Design review of a nanobody against a PIN domain protein

The target is a PIN domain-containing protein from Candidatus Gottesmanbacteria, possibly one domain of a longer chain. The site is mostly helical, with an adjoining loop, and mixes hydrophobic and charged side chains.

Target sequence: MALYVLDSFALLAFLQKESGSGRVNDLLEKARKKQATVLFSEISLGEVYYILIRALGLEEANVMLAHILALPMTMTPVVRDSVLMAAQYKARGAISYADCFVVALAVAEHATVVTGDREFTAFEKDVDILWIDAP

Starting nanobody: QVQLVESGGGLVQAGGSLRLSCAASGSDLNANIMGWYRQAPGKQRDFLAVILDDFGGLYADSVKGRFTISRDNAKNTAYLQMNSLKVEDTAVYYCAAIDILRGIARYWGQGTQVTVSS

Numbering runs sequentially along each chain, without an antibody numbering scheme. All structures and binding outcomes here are computed, not measured. Each step makes one edit to the baseline, the best design up to that point.

The first step changes isoleucine 33 to glutamine in CDR1, where the isoleucine rests against the target's Gln16. The change seems, in the prediction, to hurt badly. The variant has no reliable placement on the target, so its contacts are unknown. A flexible polar amide may be a poor substitute for a compact hydrophobic group here.

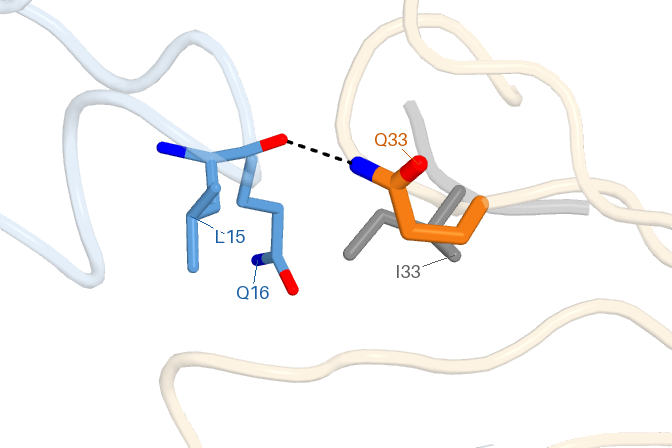
Isoleucine 33 to glutamine near the target's Leu15 and Gln16, with the old side chain gray, the new one orange and target residues blue. The close-ups each come from a single predicted structure, whose polar contacts are dashed; the description keeps to bonds found in a majority of the models.

Next comes isoleucine 104 to aspartate in CDR3. The isoleucine lies against the target's Arg54 and Ala55. Per the model, the edit probably does not alter affinity, and the baseline stays. The aspartate makes no lasting contact, even with the arginine nearby, which suggests that this patch contributes little.

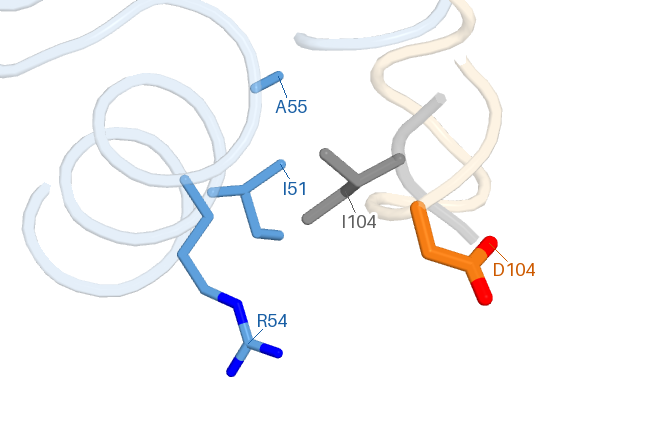
Isoleucine 104 to aspartate, with the target's Ile51, Arg54 and Ala55.

Also in CDR3, the third step takes aspartate 99 to asparagine. The aspartate hydrogen-bonds to the target's Gln16 and sits near the like charge of its Glu18. The variant is predicted to be on par with the baseline and is not kept. Asparagine preserves the hydrogen bond without the repulsion. Elsewhere, the binder gains contacts with the target's Arg54, Leu56 and Met64, while its framework loses those with Glu59 and Glu60. The charge at 99 appears dispensable.

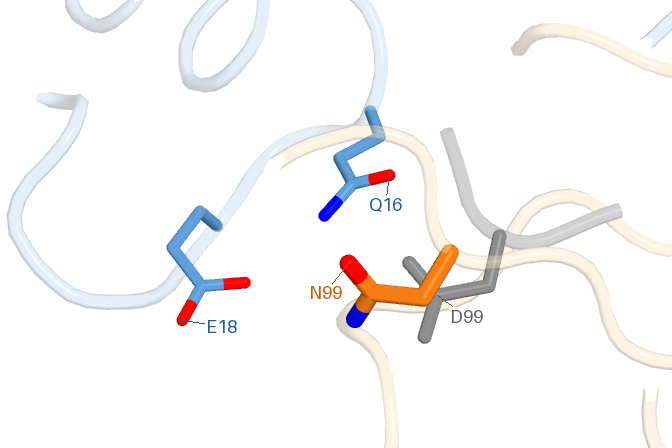
Aspartate 99 to asparagine, with the target's Gln16 and Glu18.

In CDR2, leucine 52 to aspartate replaces a side chain that nestles against the target's Leu15 and Met64. The edit weakens predicted binding and is dropped. The complex cannot be modelled with confidence, but pressing a carboxylate against two hydrophobic residues would plausibly cost both packing and hydration.

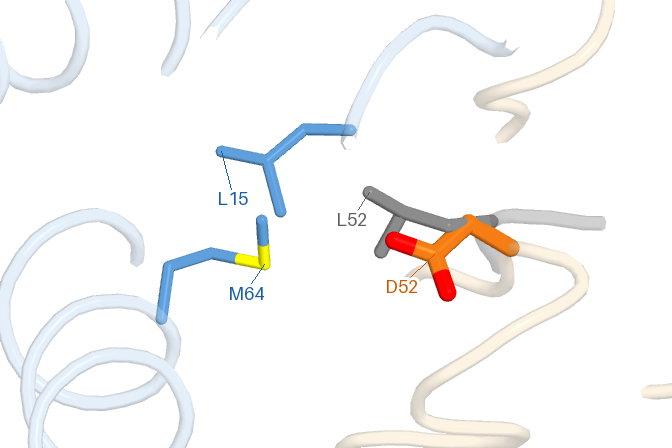
The binder's leucine 52 to aspartate, with the target's Leu15 and Met64.

The fifth step is isoleucine 100 to threonine in CDR3. The isoleucine contacts the target's Leu12, Gln16, Leu52 and Ala55, and its backbone hydrogen-bonds to Gln16. Once the edit is made, the modelled interaction is severely undermined, and no dependable pose emerges. Threonine keeps the branched shape but is smaller and carries a hydroxyl, so it probably fills this largely nonpolar pocket poorly.

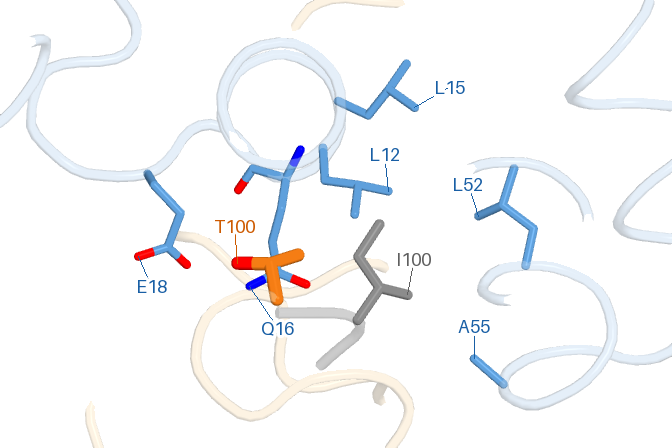
Isoleucine 100 to threonine, laid onto the earlier design's pose, with target residues including Leu12, Gln16, Leu52 and Ala55.

Back in CDR1, alanine 31 to serine alters a residue with no consistent target contact. Introducing the serine raises predicted affinity, and this variant becomes the baseline. Ser31 lies against the target's Gln16, as the binder's Leu101 now does, and the binder's Asn32 forms a backbone-to-backbone hydrogen bond with it. The binder's Asp54 loses its packing against the target's Lys17, while the repulsion between binder Asp99 and target Glu18 disappears. A closer fit around Gln16 may explain the gain.

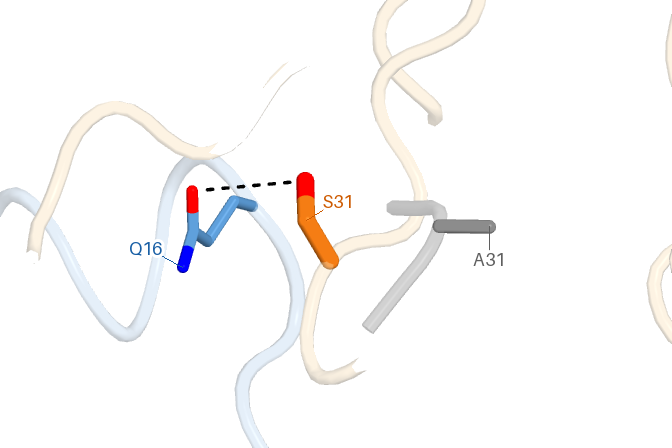
Alanine 31 to serine beside the target's Gln16, with the old binder laid onto the new pose.

The seventh step changes glycine 57 to proline, at a CDR2 position that does not steadily touch the target. The change seems to do nothing to computed binding and is not carried forward. Proline makes no contact either. The binder's Ile104 reaches the target's Ile51 and its Arg106 bonds to the Arg54 backbone, but its Asp61 approaches the like-charged Glu59. The loop apparently tolerates stiffening here.

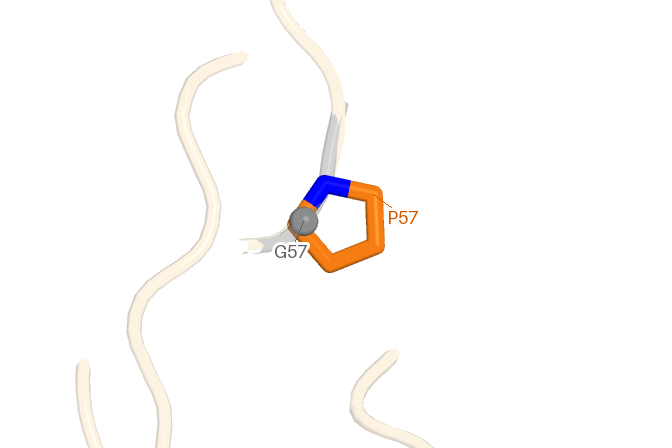
Glycine 57 to proline, with no target residue close enough to be drawn.

Asparagine 32 to histidine follows in CDR1. The asparagine shares a backbone hydrogen bond with the target's Gln16 and leans on its Lys17. Per the model, the edit probably lowers affinity, so the baseline stands. Histidine only grazes Gln16, and the binder's Ser31 trades its packing there for a backbone hydrogen bond. The bulkier ring may keep the loop from sitting as closely.

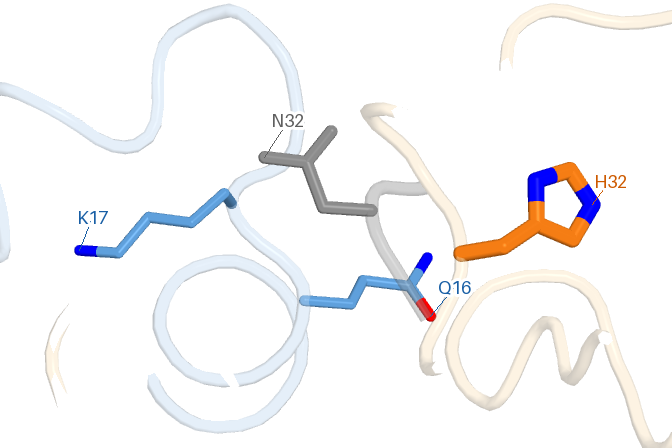
Asparagine 32 to histidine, with the target's Gln16 and Lys17.

The ninth step is aspartate 99 to proline, where the aspartate still hydrogen-bonds to the target's Gln16. The variant is predicted to be a far poorer binder than the baseline, and its position on the target is uncertain. Unlike asparagine, proline has no side-chain group to preserve that bond. It may also distort the backbone that presents the binder's Ile100.

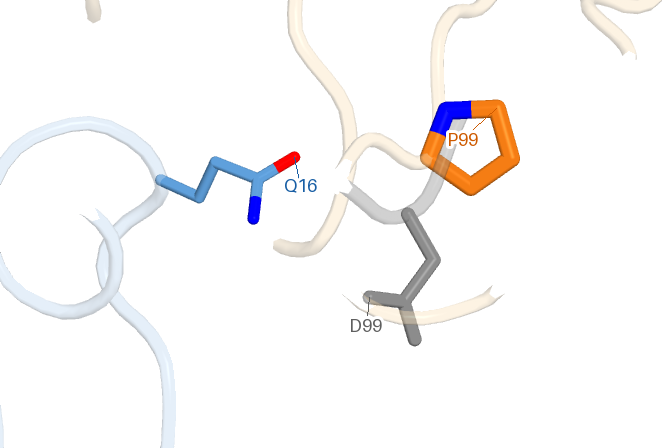
Aspartate 99 to proline, with the target's Gln16.

The neighbouring CDR3 position takes isoleucine 98 to tyrosine. In the baseline, this isoleucine just brushes the target's Gln16. The edit greatly weakens modelled binding and is discarded. Tyrosine does rest against the target's Leu56, so the contacts do not explain the loss. One possibility is that the large ring crowds the base of the loop.

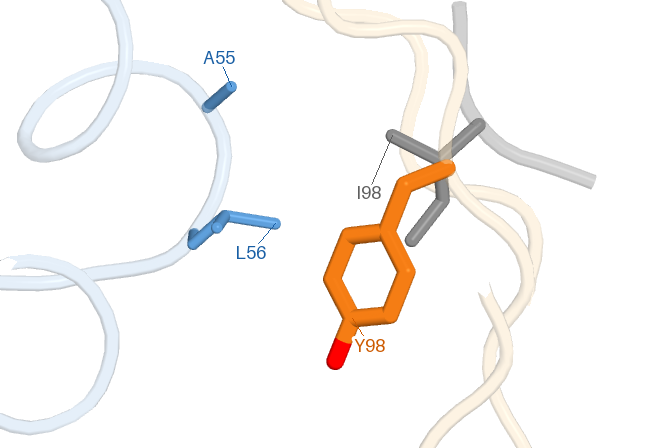
Isoleucine 98 to tyrosine, with the target's Ala55 and Leu56.

In CDR2, aspartate 53 to glycine removes a side chain that lies against the target's Lys17. Once this edit is made, the predicted interaction is greatly strengthened, and the variant becomes the baseline. The pose shifts, and Gly53 forms backbone-to-backbone hydrogen bonds with the target's Leu15 and Gln16. The binder's Ile33 reaches the target's Leu56, and its Ser31 swaps packing on Gln16 for a backbone bond. The binder's Asn32 loses its backbone bond to Gln16, its Leu101 leaves Glu18, and its Asp54 comes near that glutamate's like charge. Having no side chain probably lets the two main chains meet, which outweighs those costs.

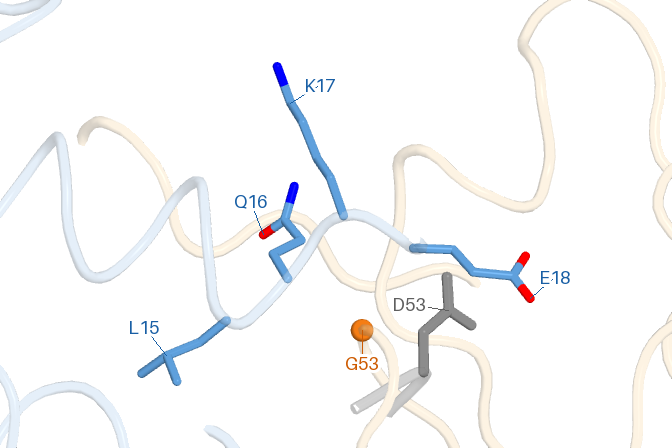
Aspartate 53 to glycine, with the target's Leu15, Gln16, Lys17 and Glu18.

The twelfth step is arginine 102 to histidine in CDR3. In the shifted pose, the arginine lies along the target's Phe9 and hydrogen-bonds to the backbone of its Gly116. Introducing histidine sharply lowers predicted affinity, and arginine is retained. Histidine bonds to the target's Glu18 instead. CDR1 rearranges around Gln16, with the binder's Asn30 losing its backbone bond to Glu18 and its Ile33 leaving Leu56. The shorter side chain probably cannot reach arginine's partners.

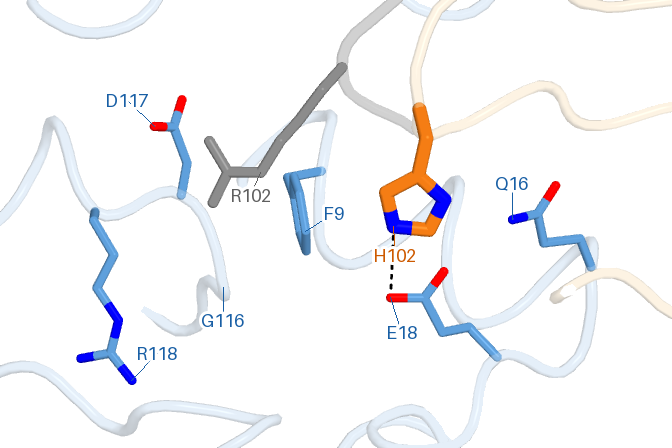
Arginine 102 to histidine, with target residues including Phe9, Glu18 and Gly116.

At the same position, arginine 102 to tryptophan again replaces the residue that touches the target's Phe9 and Gly116. The change seems to hurt predicted binding and is not kept. Tryptophan maintains the Phe9 contact but not the bond to Gly116, and the binder's Asn30 again loses hold of the target's Glu18. Covering Phe9 may be why it fares less badly than histidine, while arginine offers both a packing surface and a far-reaching hydrogen-bond donor.

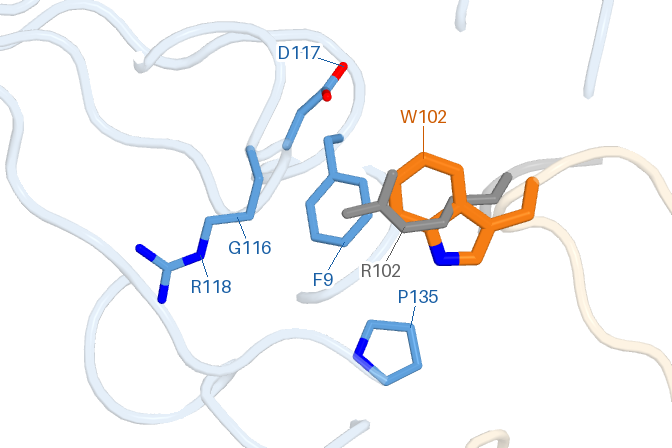
Arginine 102 to tryptophan, with target residues including Phe9 and Gly116.

Isoleucine 33 to asparagine revisits CDR1, where the isoleucine now contacts the target's Leu56 as well as Gln16. Per the model, the edit probably lowers affinity a great deal, and it is set aside. No trustworthy pose is found. Together with the glutamine result, this suggests that the position needs a nonpolar side chain.

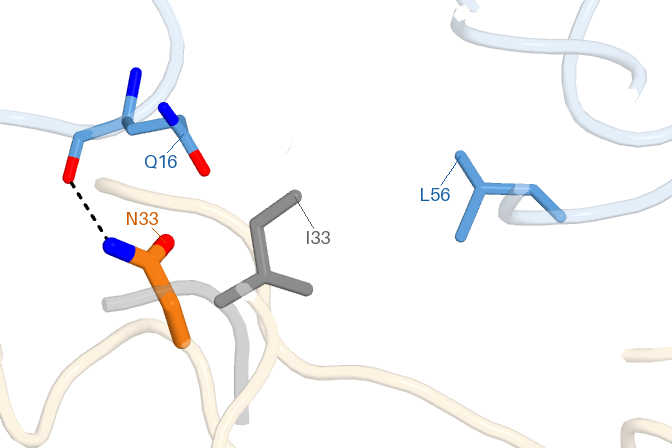
Isoleucine 33 to asparagine, with the target's Gln16 and Leu56.

The fifteenth step changes the binder's leucine 52 to phenylalanine, where the leucine now rests on the target's Met64. The variant is expected to be a much poorer binder than the baseline. The ring touches the target's Leu15, Gln16 and Met64, while the binder's Leu58 loses contact with the target's Glu60. The added contacts do not account for the result, though extra bulk beside Gly53 could strain the close fit. Since aspartate also fared poorly, both size and hydrophobicity seem to matter.

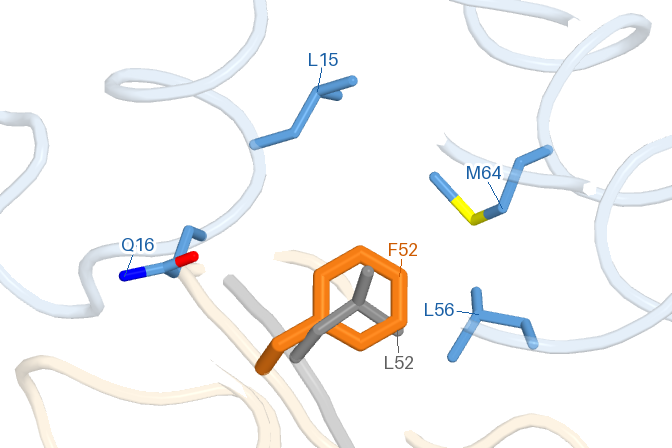
The binder's leucine 52 to phenylalanine, with the target's Leu15, Gln16, Leu56 and Met64.

In CDR1, serine 31 to glutamine replaces a residue whose backbone hydrogen-bonds to the target's Gln16. The edit strengthens computed binding and gives a new baseline. Gln31 keeps that bond and also lies against the target's Lys17. The longer side chain appears to add contact surface without disturbing the main chain.

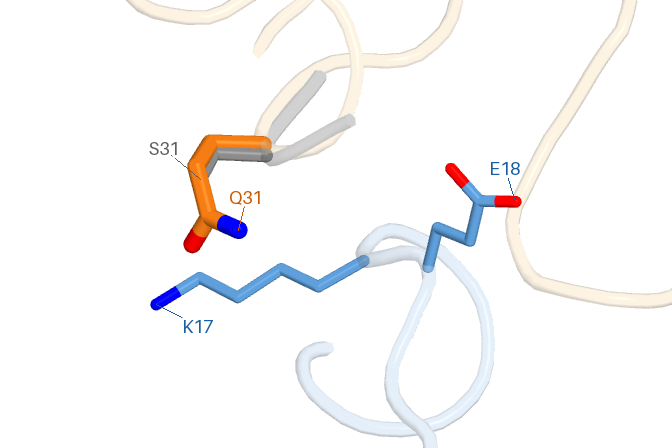
Serine 31 to glutamine, with the target's Lys17 and Glu18.

Isoleucine 33 to leucine exchanges the residue touching the target's Gln16 and Leu56 for its isomer. Once the edit is made, the predicted interaction is undermined, so isoleucine stays. Leucine reaches Gln16 but not Leu56. The binder's Gly53 loses its bond to Gln16 and its Leu58 leaves the target's Val63, although its Asp54 gains a bond to the target's Ser19. Leucine costs less than the amides did, suggesting that hydrophobicity helps but isoleucine's branching also counts.

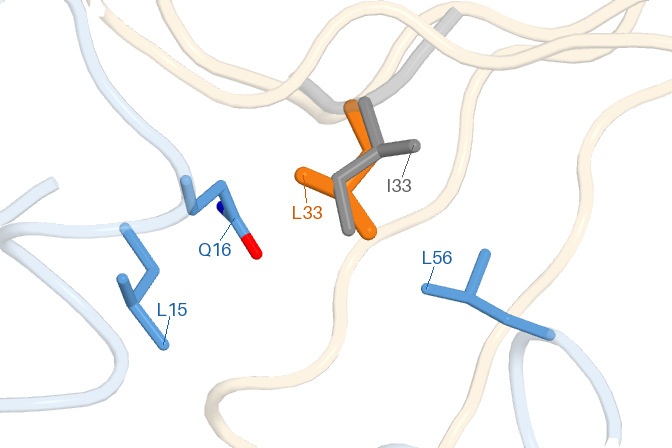
Isoleucine 33 to leucine, with the target's Leu15, Gln16 and Leu56.

The eighteenth step is aspartate 99 to arginine, replacing the hydrogen-bond partner of the target's Gln16. Introducing arginine markedly lowers predicted affinity, and the edit is rejected. It forms a salt bridge with the target's Glu18, but the bond to Gln16 is gone. The binder's Asn30 and Gln31 lose contacts with the target's Glu18 and Lys17, despite gains elsewhere at Leu15, Glu59 and Glu60. The long side chain may compete with CDR1 for Glu18. Among the residues tried here, only the short polar ones that bond to Gln16 hold up.

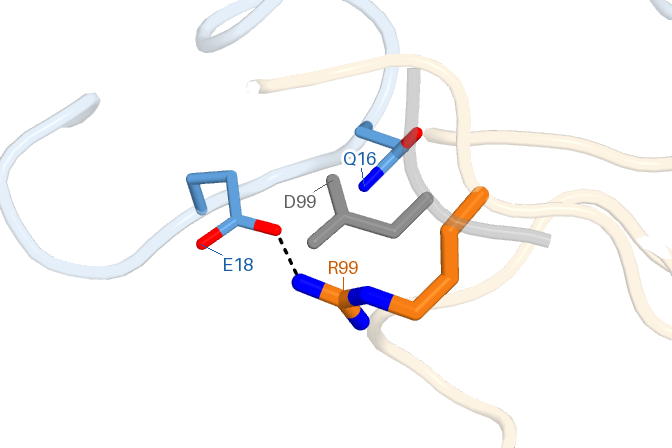
Aspartate 99 to arginine, with the target's Gln16 and Glu18.

The best design overall carries aspartate 53 to glycine and, by way of serine, alanine 31 to glutamine. It is predicted to bind far better than the starting nanobody, with a confidently modelled interface.

Final nanobody: QVQLVESGGGLVQAGGSLRLSCAASGSDLNQNIMGWYRQAPGKQRDFLAVILGDFGGLYADSVKGRFTISRDNAKNTAYLQMNSLKVEDTAVYYCAAIDILRGIARYWGQGTQVTVSS

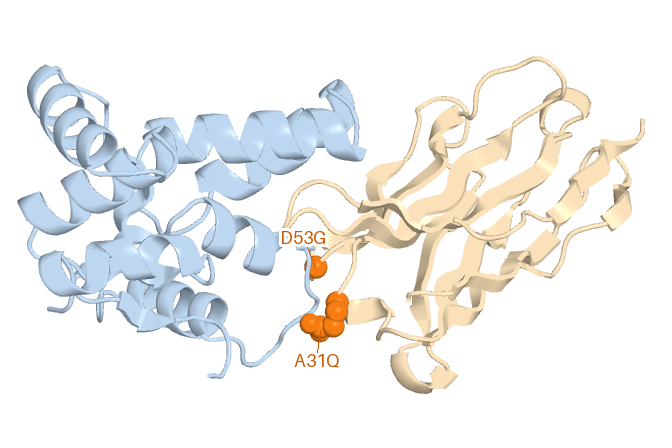
The whole final complex, with the target pale blue, the binder pale orange and the side chains that differ from the start as orange spheres.

The predictions favor a binder that fits closely around the target's stretch from Leu15 to Glu18, with Gln16 at the centre. On the binder, that means glycine at 53 for backbone pairing, glutamine at 31 to reach the target's Lys17, and a short hydrogen-bonding residue at 99, either aspartate or asparagine. The binder's Asn30 and framework Arg71 and Asn73 engage the target's Glu18, though none was varied.

Around this centre, the predictions favor well-fitted aliphatic side chains on the binder: Ile33 against the target's Gln16 and Leu56, Leu52 against its Met64, and Ile100 among its Leu12, Gln16 and Ile51. The binder's Phe55, Leu58 and Leu101 cover further hydrophobic surface but are untested. Arginine is preferred at 102, although it has no steady contact in the final model, while positions 57 and 104 tolerate the edits tried.

The predictions argue against polar replacements at binder positions 33, 52 and 100, rings at 32, 52, 98 and 102, and proline or arginine at 99. A new salt bridge or a larger side chain is not enough in these models, which favor keeping the close fit around the target's Gln16.